Side-chain changes in a minibinder against a type I restriction-modification specificity protein

A phenylalanine sits in the middle of this site, on a helical surface of leucines, isoleucines and valine edged with charged residues. It belongs to the target, a bacterial type I restriction modification DNA specificity domain-containing protein, of which the sequence here may be one domain. All structures and binding outcomes below come from computation, not experiment.

Target: MRCSEDSLYNIAWLMGDETHNLYSLATWKNGLPFKKIDLAPAGLPVIKIAELNNGITGSTSYTNGVYSSDVYMTKGDYAFSWSGNPQTSIDIFKYSLPDGWLNQHIFKVTPDESIVDRSFFFFLMKALKPVFSAIATNKQTTGLGHITVADMKRMMVPIPSLNTQRRIATVLGHIQSEIENLNRTNGYLPA

Starting binder: MTKEERDELFDLVSTALFMWYHILLVQGYSDKQAKFIIRIVAVKIHELYGLDNVQDFFKILDA

Predicted complex (target, then binder):
């Protein structure tokens, strides 16, 4: 057994030979500050935290503009919302909506696949959510918090070899399948 | 498999199970609910990977 007692309530992995700051694991591109003048009755959706949480709705804004590909979202891309309510608005998302343009306060996140497996990175970010929430809560000044680039640079995470990451990601997928199977057959997995 | 191979596999499986435990908490499960789910799943995952020491994992989970 390789986990220490000090890490029982944190992400525990024992085989990481290198420590990286979180920011170094990906490219992080902030969305655009869309204003009312940029919006139109039709076109592609402007993606805010509301759309990431709830999908496209009647309140979704649209634009006919064309912007940098750095803020263009398509299915399978990752988004990290870094500002707002620490519990509901600061999280990593796997984008599953129609193509759209990313609004400010959300990073388009592209993992550096020379360092991290994409699937491992997504699960790592999900597991780090309590840390993001704690950091953002400690900074609150009107019920809102944020995660900065400086915060991510201070977050040191052990990153195992790509081979080990892929093995862990495979096990994570099998665990996911068993959780889904449990929910499907039992229905006792409360929200 | 060798003792070293079994220890490595146990560590990989334990790491993945702990990551999912935290993910379940993020999804809104209580600590009790998350641990209940992970204990059931851990038994099945240990069987899948040919491990026989799930009780060692339970000691860590419950500590």

The binder has 63 residues. Its first helix lays L12, A16, M19 and W20 along the target's I168, V171, L172 and F123, while its second runs past H174, E178 and L182. Residues numbered above 100 are always the target's, and lower numbers are the binder's unless marked otherwise. Each variant is built on and compared with the baseline, meaning the best design so far.

The first variant combines A16G with I37F and scores far below the starting design. A16 rests against V171 and L172, which glycine only grazes. F37 keeps the isoleucine's contacts with L182 and L189 and adds I179. Losing a snug methyl group and loosening the helix is a plausible cause, though the two changes are not separated.

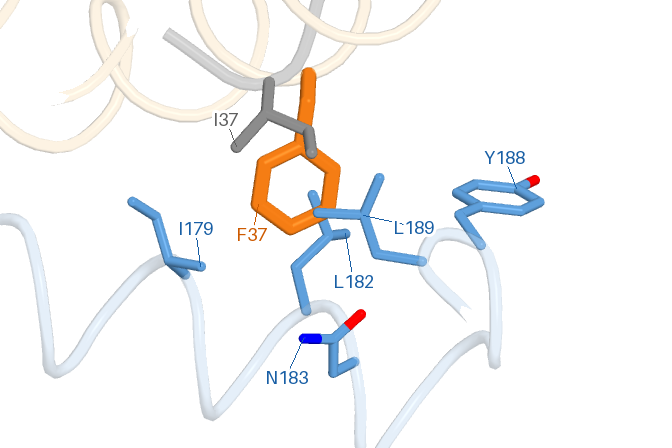
I37F near target I179, L182 and L189, with the old side chain gray, the new one orange and target residues blue. The close-ups each come from a single predicted structure, whose polar contacts are dashed; the discussion ignores those that don't recur across predictions.

With W20L and Y49L, computed binding goes down sharply. W20 spans F123, L172, I175, Q176 and I179 and hydrogen bonds to the L172 backbone, while Y49 touches V171 and hydrogen bonds to H174. The variant cannot be placed reliably on the target. Leucine offers less surface and no side-chain hydrogen bond, which could matter at either position.

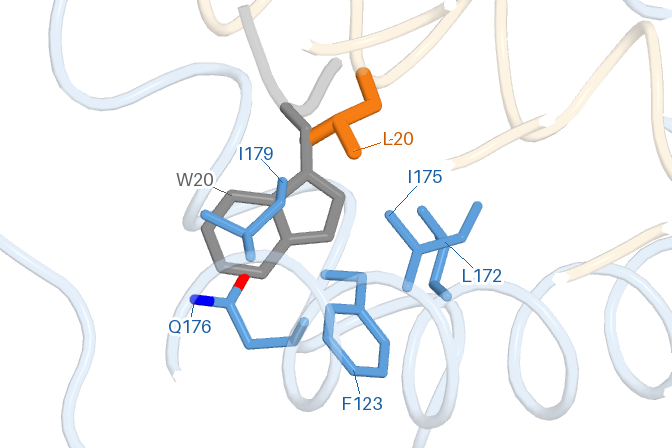
W20L among target F123, L172, I175, Q176 and I179.

L17M with Y21W ranks about level with the baseline. Methionine meets I175 just as leucine does, and neither ring at position 21 holds a lasting contact. H22 picks up A127 to no evident benefit, and neither change is kept.

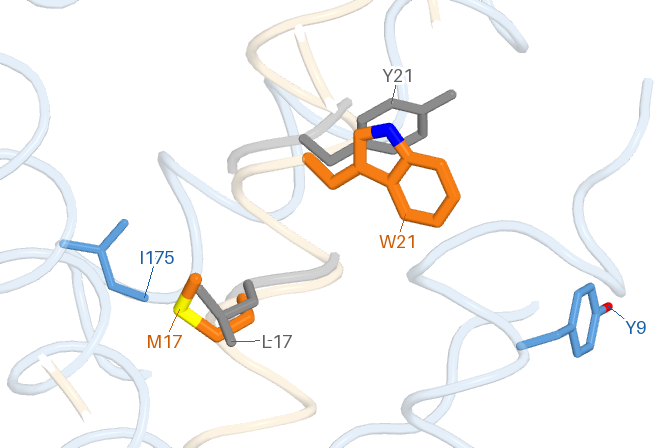
L17M and Y21W, with target Y9 and I175.

Pairing D11E with T15A leaves computed binding essentially unchanged. D11 only brushes target M15, T15 touches target A12, and neither replacement engages the target steadily. Those contacts appear dispensable here, and the starting design remains the baseline.

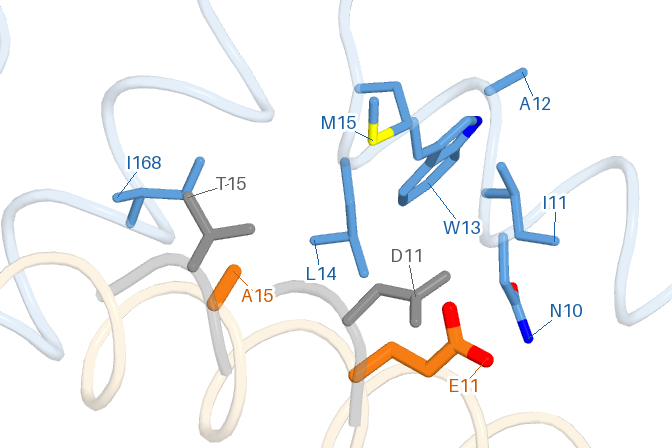
T15A and D11E beside target A12, M15 and I168.

The variant carrying E8Q and A16P underperforms in silico. Neutral glutamine gives up the salt bridge from E8 to R167. Proline still reaches V171 and L172, but it lacks the backbone NH that a helix normally uses for hydrogen bonding. Either effect could account for the drop.

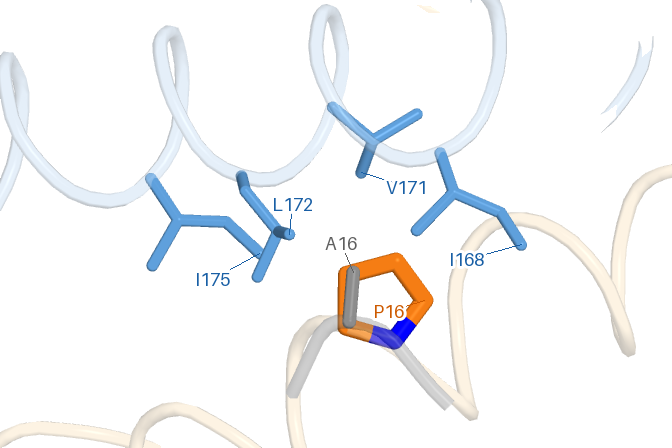
A16P facing target I168, V171, L172 and I175.

D11W plus H22Y scores about the same as the baseline. W11 lies against target L14 and M15. H22 makes only glancing contact with target L8 and I11, whereas Y22 hydrogen bonds to target N10 and touches A127. More contact does not automatically mean a better rank, and the pair is not carried forward.

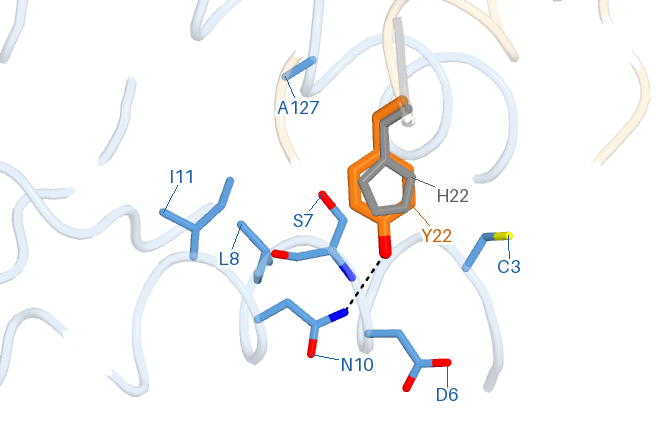
H22Y near target L8, N10, I11 and A127.

Next come L12I and V41L, which together outperform the baseline in silico. I12 retains R167 and I168 and adds T164, while L41 keeps E178 and I179 but leaves I175. Elsewhere, T15 gains I168 and M19 gains F120 and L124, as L24 loses I179 and I40 loses L182. The first helix may be settling more closely into the hydrophobic patch, though neither change can be credited alone. Both enter the baseline.

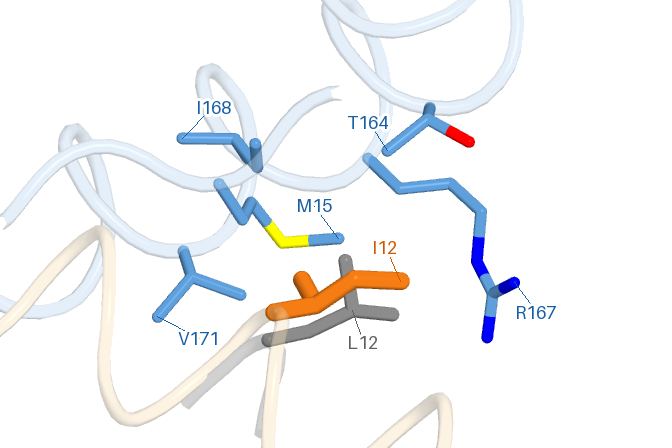
L12I beside target T164, R167 and I168.

I12Y, on its own, ranks far worse. Tyrosine touches the same T164, R167 and I168, and F36 and I40 even gain Y188, so the contacts do not explain the loss. A reasonable inference is that this spot accommodates leucine or isoleucine more easily than a long ring with a polar tip.

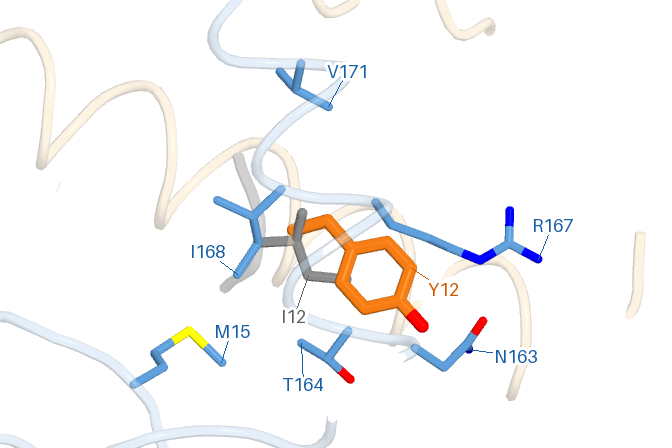
I12Y with target T164, R167, I168 and V171.

F36A and L48R together send computed binding up. Alanine drops the contact that F36 makes with P190. Arginine lies against H174 as leucine does and adds a hydrogen bond to it. A long side chain with a polar end seems well suited to that histidine, although removing the phenylalanine may also contribute. This variant becomes the baseline.

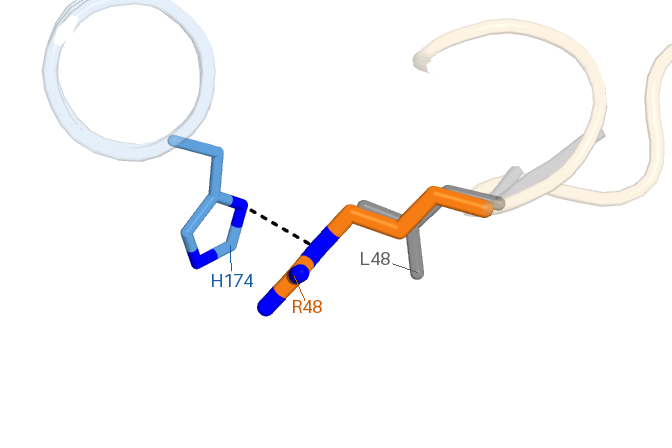
L48R next to target H174.

D11E, now tried alone, makes no appreciable difference to the ranking. Both acids touch target M15 in this background, so the extra methylene seems to offer little. D11 stays.

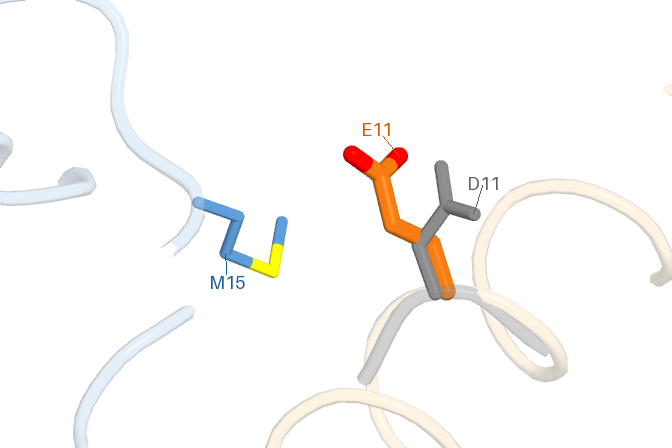
D11E next to target M15.

Combining A16Y with M19W puts the design far below the baseline, with no dependable bound structure. In the baseline, A16 sits against V171 and L172, and M19 threads among target W13, F120, F123, L124, A127 and L172. Large rings probably overcrowd this closely fitted stretch, though either one might be responsible.

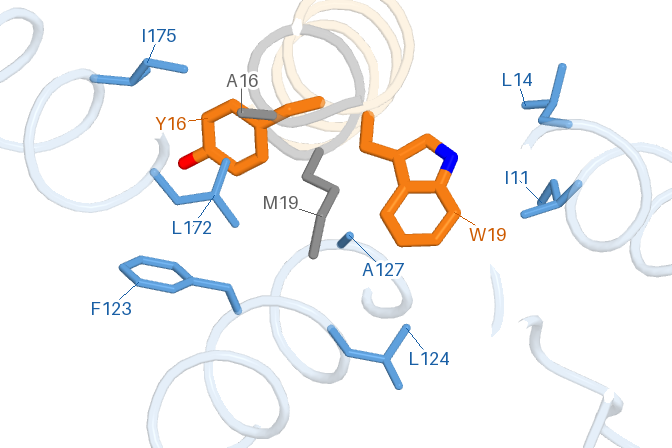
M19W and A16Y among target F123, L124, A127, L172 and I175.

L17K with Q33M underperforms heavily in silico. L17 normally touches I175 and Q33 touches A191, at the end of the target chain, but the variant's placement is too uncertain to read new contacts. Putting a charge against hydrophobic I175 is the likelier problem, especially since nonpolar methionine is tolerated at position 17.

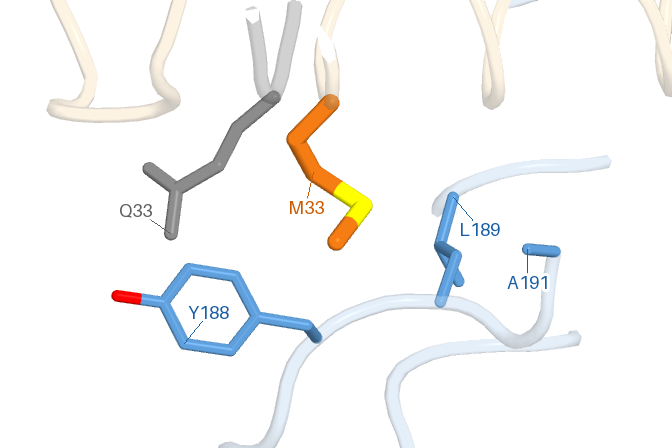
Q33M near target Y188, L189 and A191.

For I23L with Q33V, computed binding goes down. L23 keeps F123 and K126 but loses A127, and V33 does not hold on to A191. The hydrogen bond from W20 to the L172 backbone also disappears. This may reflect a shift in how the first helix sits, but the effects of the two changes cannot be untangled.

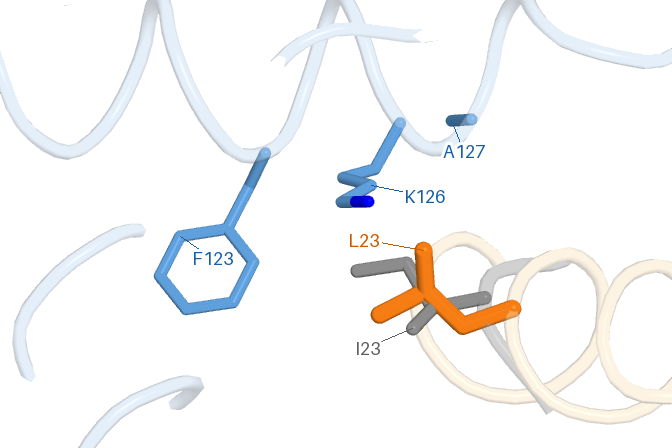
I23L against target F123, K126 and A127.

Y49Q scores level with the baseline and is not kept. Glutamine only skims V171 and H174, giving up the tyrosine's packing and hydrogen bond, perhaps cheaply because R48 now also bonds to H174. That points toward W20L as the costlier half of the earlier leucine pair, although the background differs.

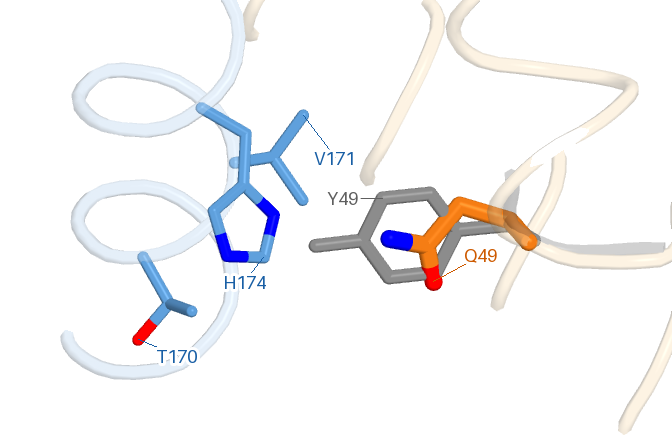
Y49Q near target T170, V171 and H174.

M19F and H22Y together rank neither better nor worse. F19 keeps F120, F123, L124, A127 and L172, and trades target W13 for target I11 and I168. Position 22 moves from target W13 and A127 to target S7 and I11, with a hydrogen bond to target N10. A phenyl ring apparently fits at position 19, but the baseline stays as it is.

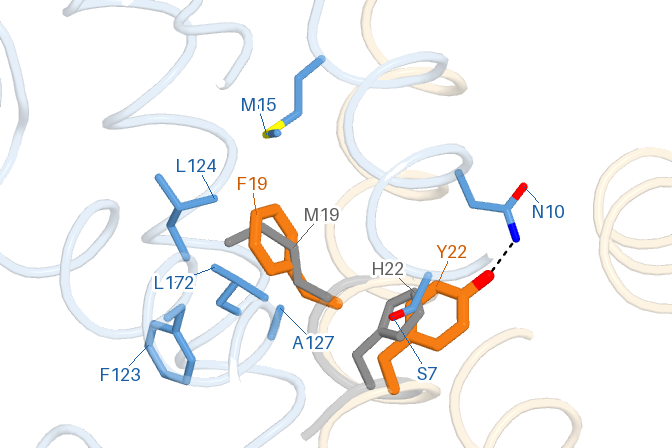
M19F and H22Y with target S7, N10, F123, L124 and L172.

With V26G alone, the design scores far above the baseline. Valine leans on K129 and P130, whereas glycine hydrogen bonds to K129 through its backbone. K44 also gains E178, while M19 loses target W13 and A127. Removing the side chain probably lets the backbone approach the lysine, and glycine may be easier to accommodate near the end of a helix than in its middle. G26 joins the baseline.

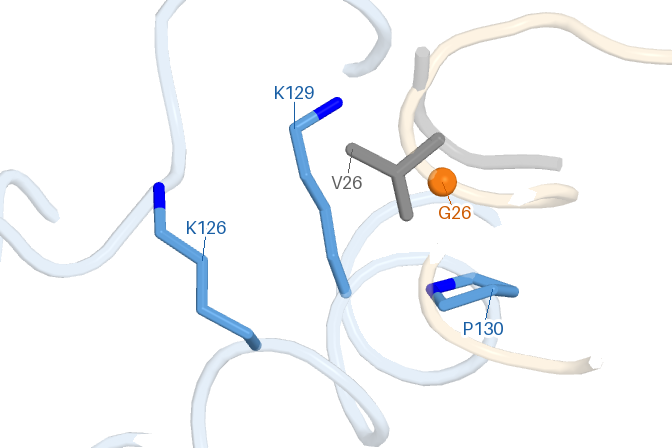
V26G beside target K126, K129 and P130.

W20Y leaves computed binding about where it is. Tyrosine still covers L172, I175, Q176 and I179, without the F123 contact or the hydrogen bond to the L172 backbone. This suggests that broad aromatic coverage matters more than that bond. W20 is retained.

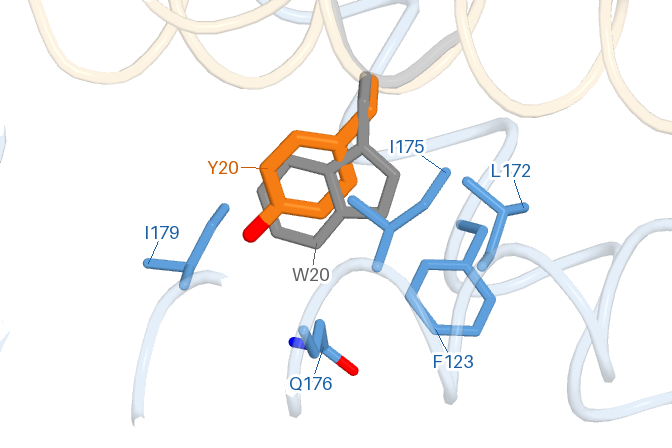
W20Y among target F123, L172, I175, Q176 and I179.

The best design overall carries L12I, V26G, F36A, V41L and L48R. It ranks far better than the start, and its interface is predicted with confidence.

Final binder: MTKEERDELFDIVSTALFMWYHILLGQGYSDKQAKAIIRILAVKIHERYGLDNVQDFFKILDA

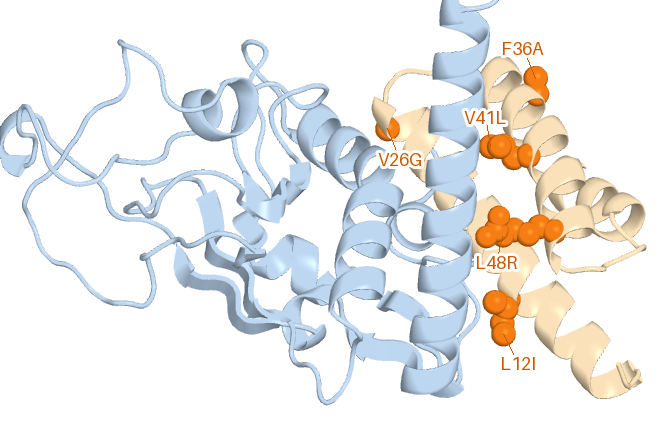
The final complex, with the target pale blue, the binder pale orange and side chains that differ from the start as orange spheres.

The predictions favor a closely fitted hydrophobic face on the first helix. That means an aliphatic residue such as isoleucine at 12 against I168, alanine at 16 against V171 and L172, and leucine or methionine at 17 against I175. Methionine or phenylalanine suits position 19 beside F120, F123 and L124, tryptophan or tyrosine suits 20, and isoleucine at 23 reaches A127. Around this face they favor polar partners: E8 for R167, K44 for E178, R48 for H174 and, with the clearest support, glycine at 26 presenting its backbone to K129. L41 adds packing on E178 and I179, while positions 11, 15, 21, 22 and 49 allow some latitude.

The predictions disfavor tyrosine at 12 most directly. On evidence from paired changes only, they also argue against glycine, proline or a large ring at 16, a charge at 17, and shrinking the aromatic residue at 20 to leucine.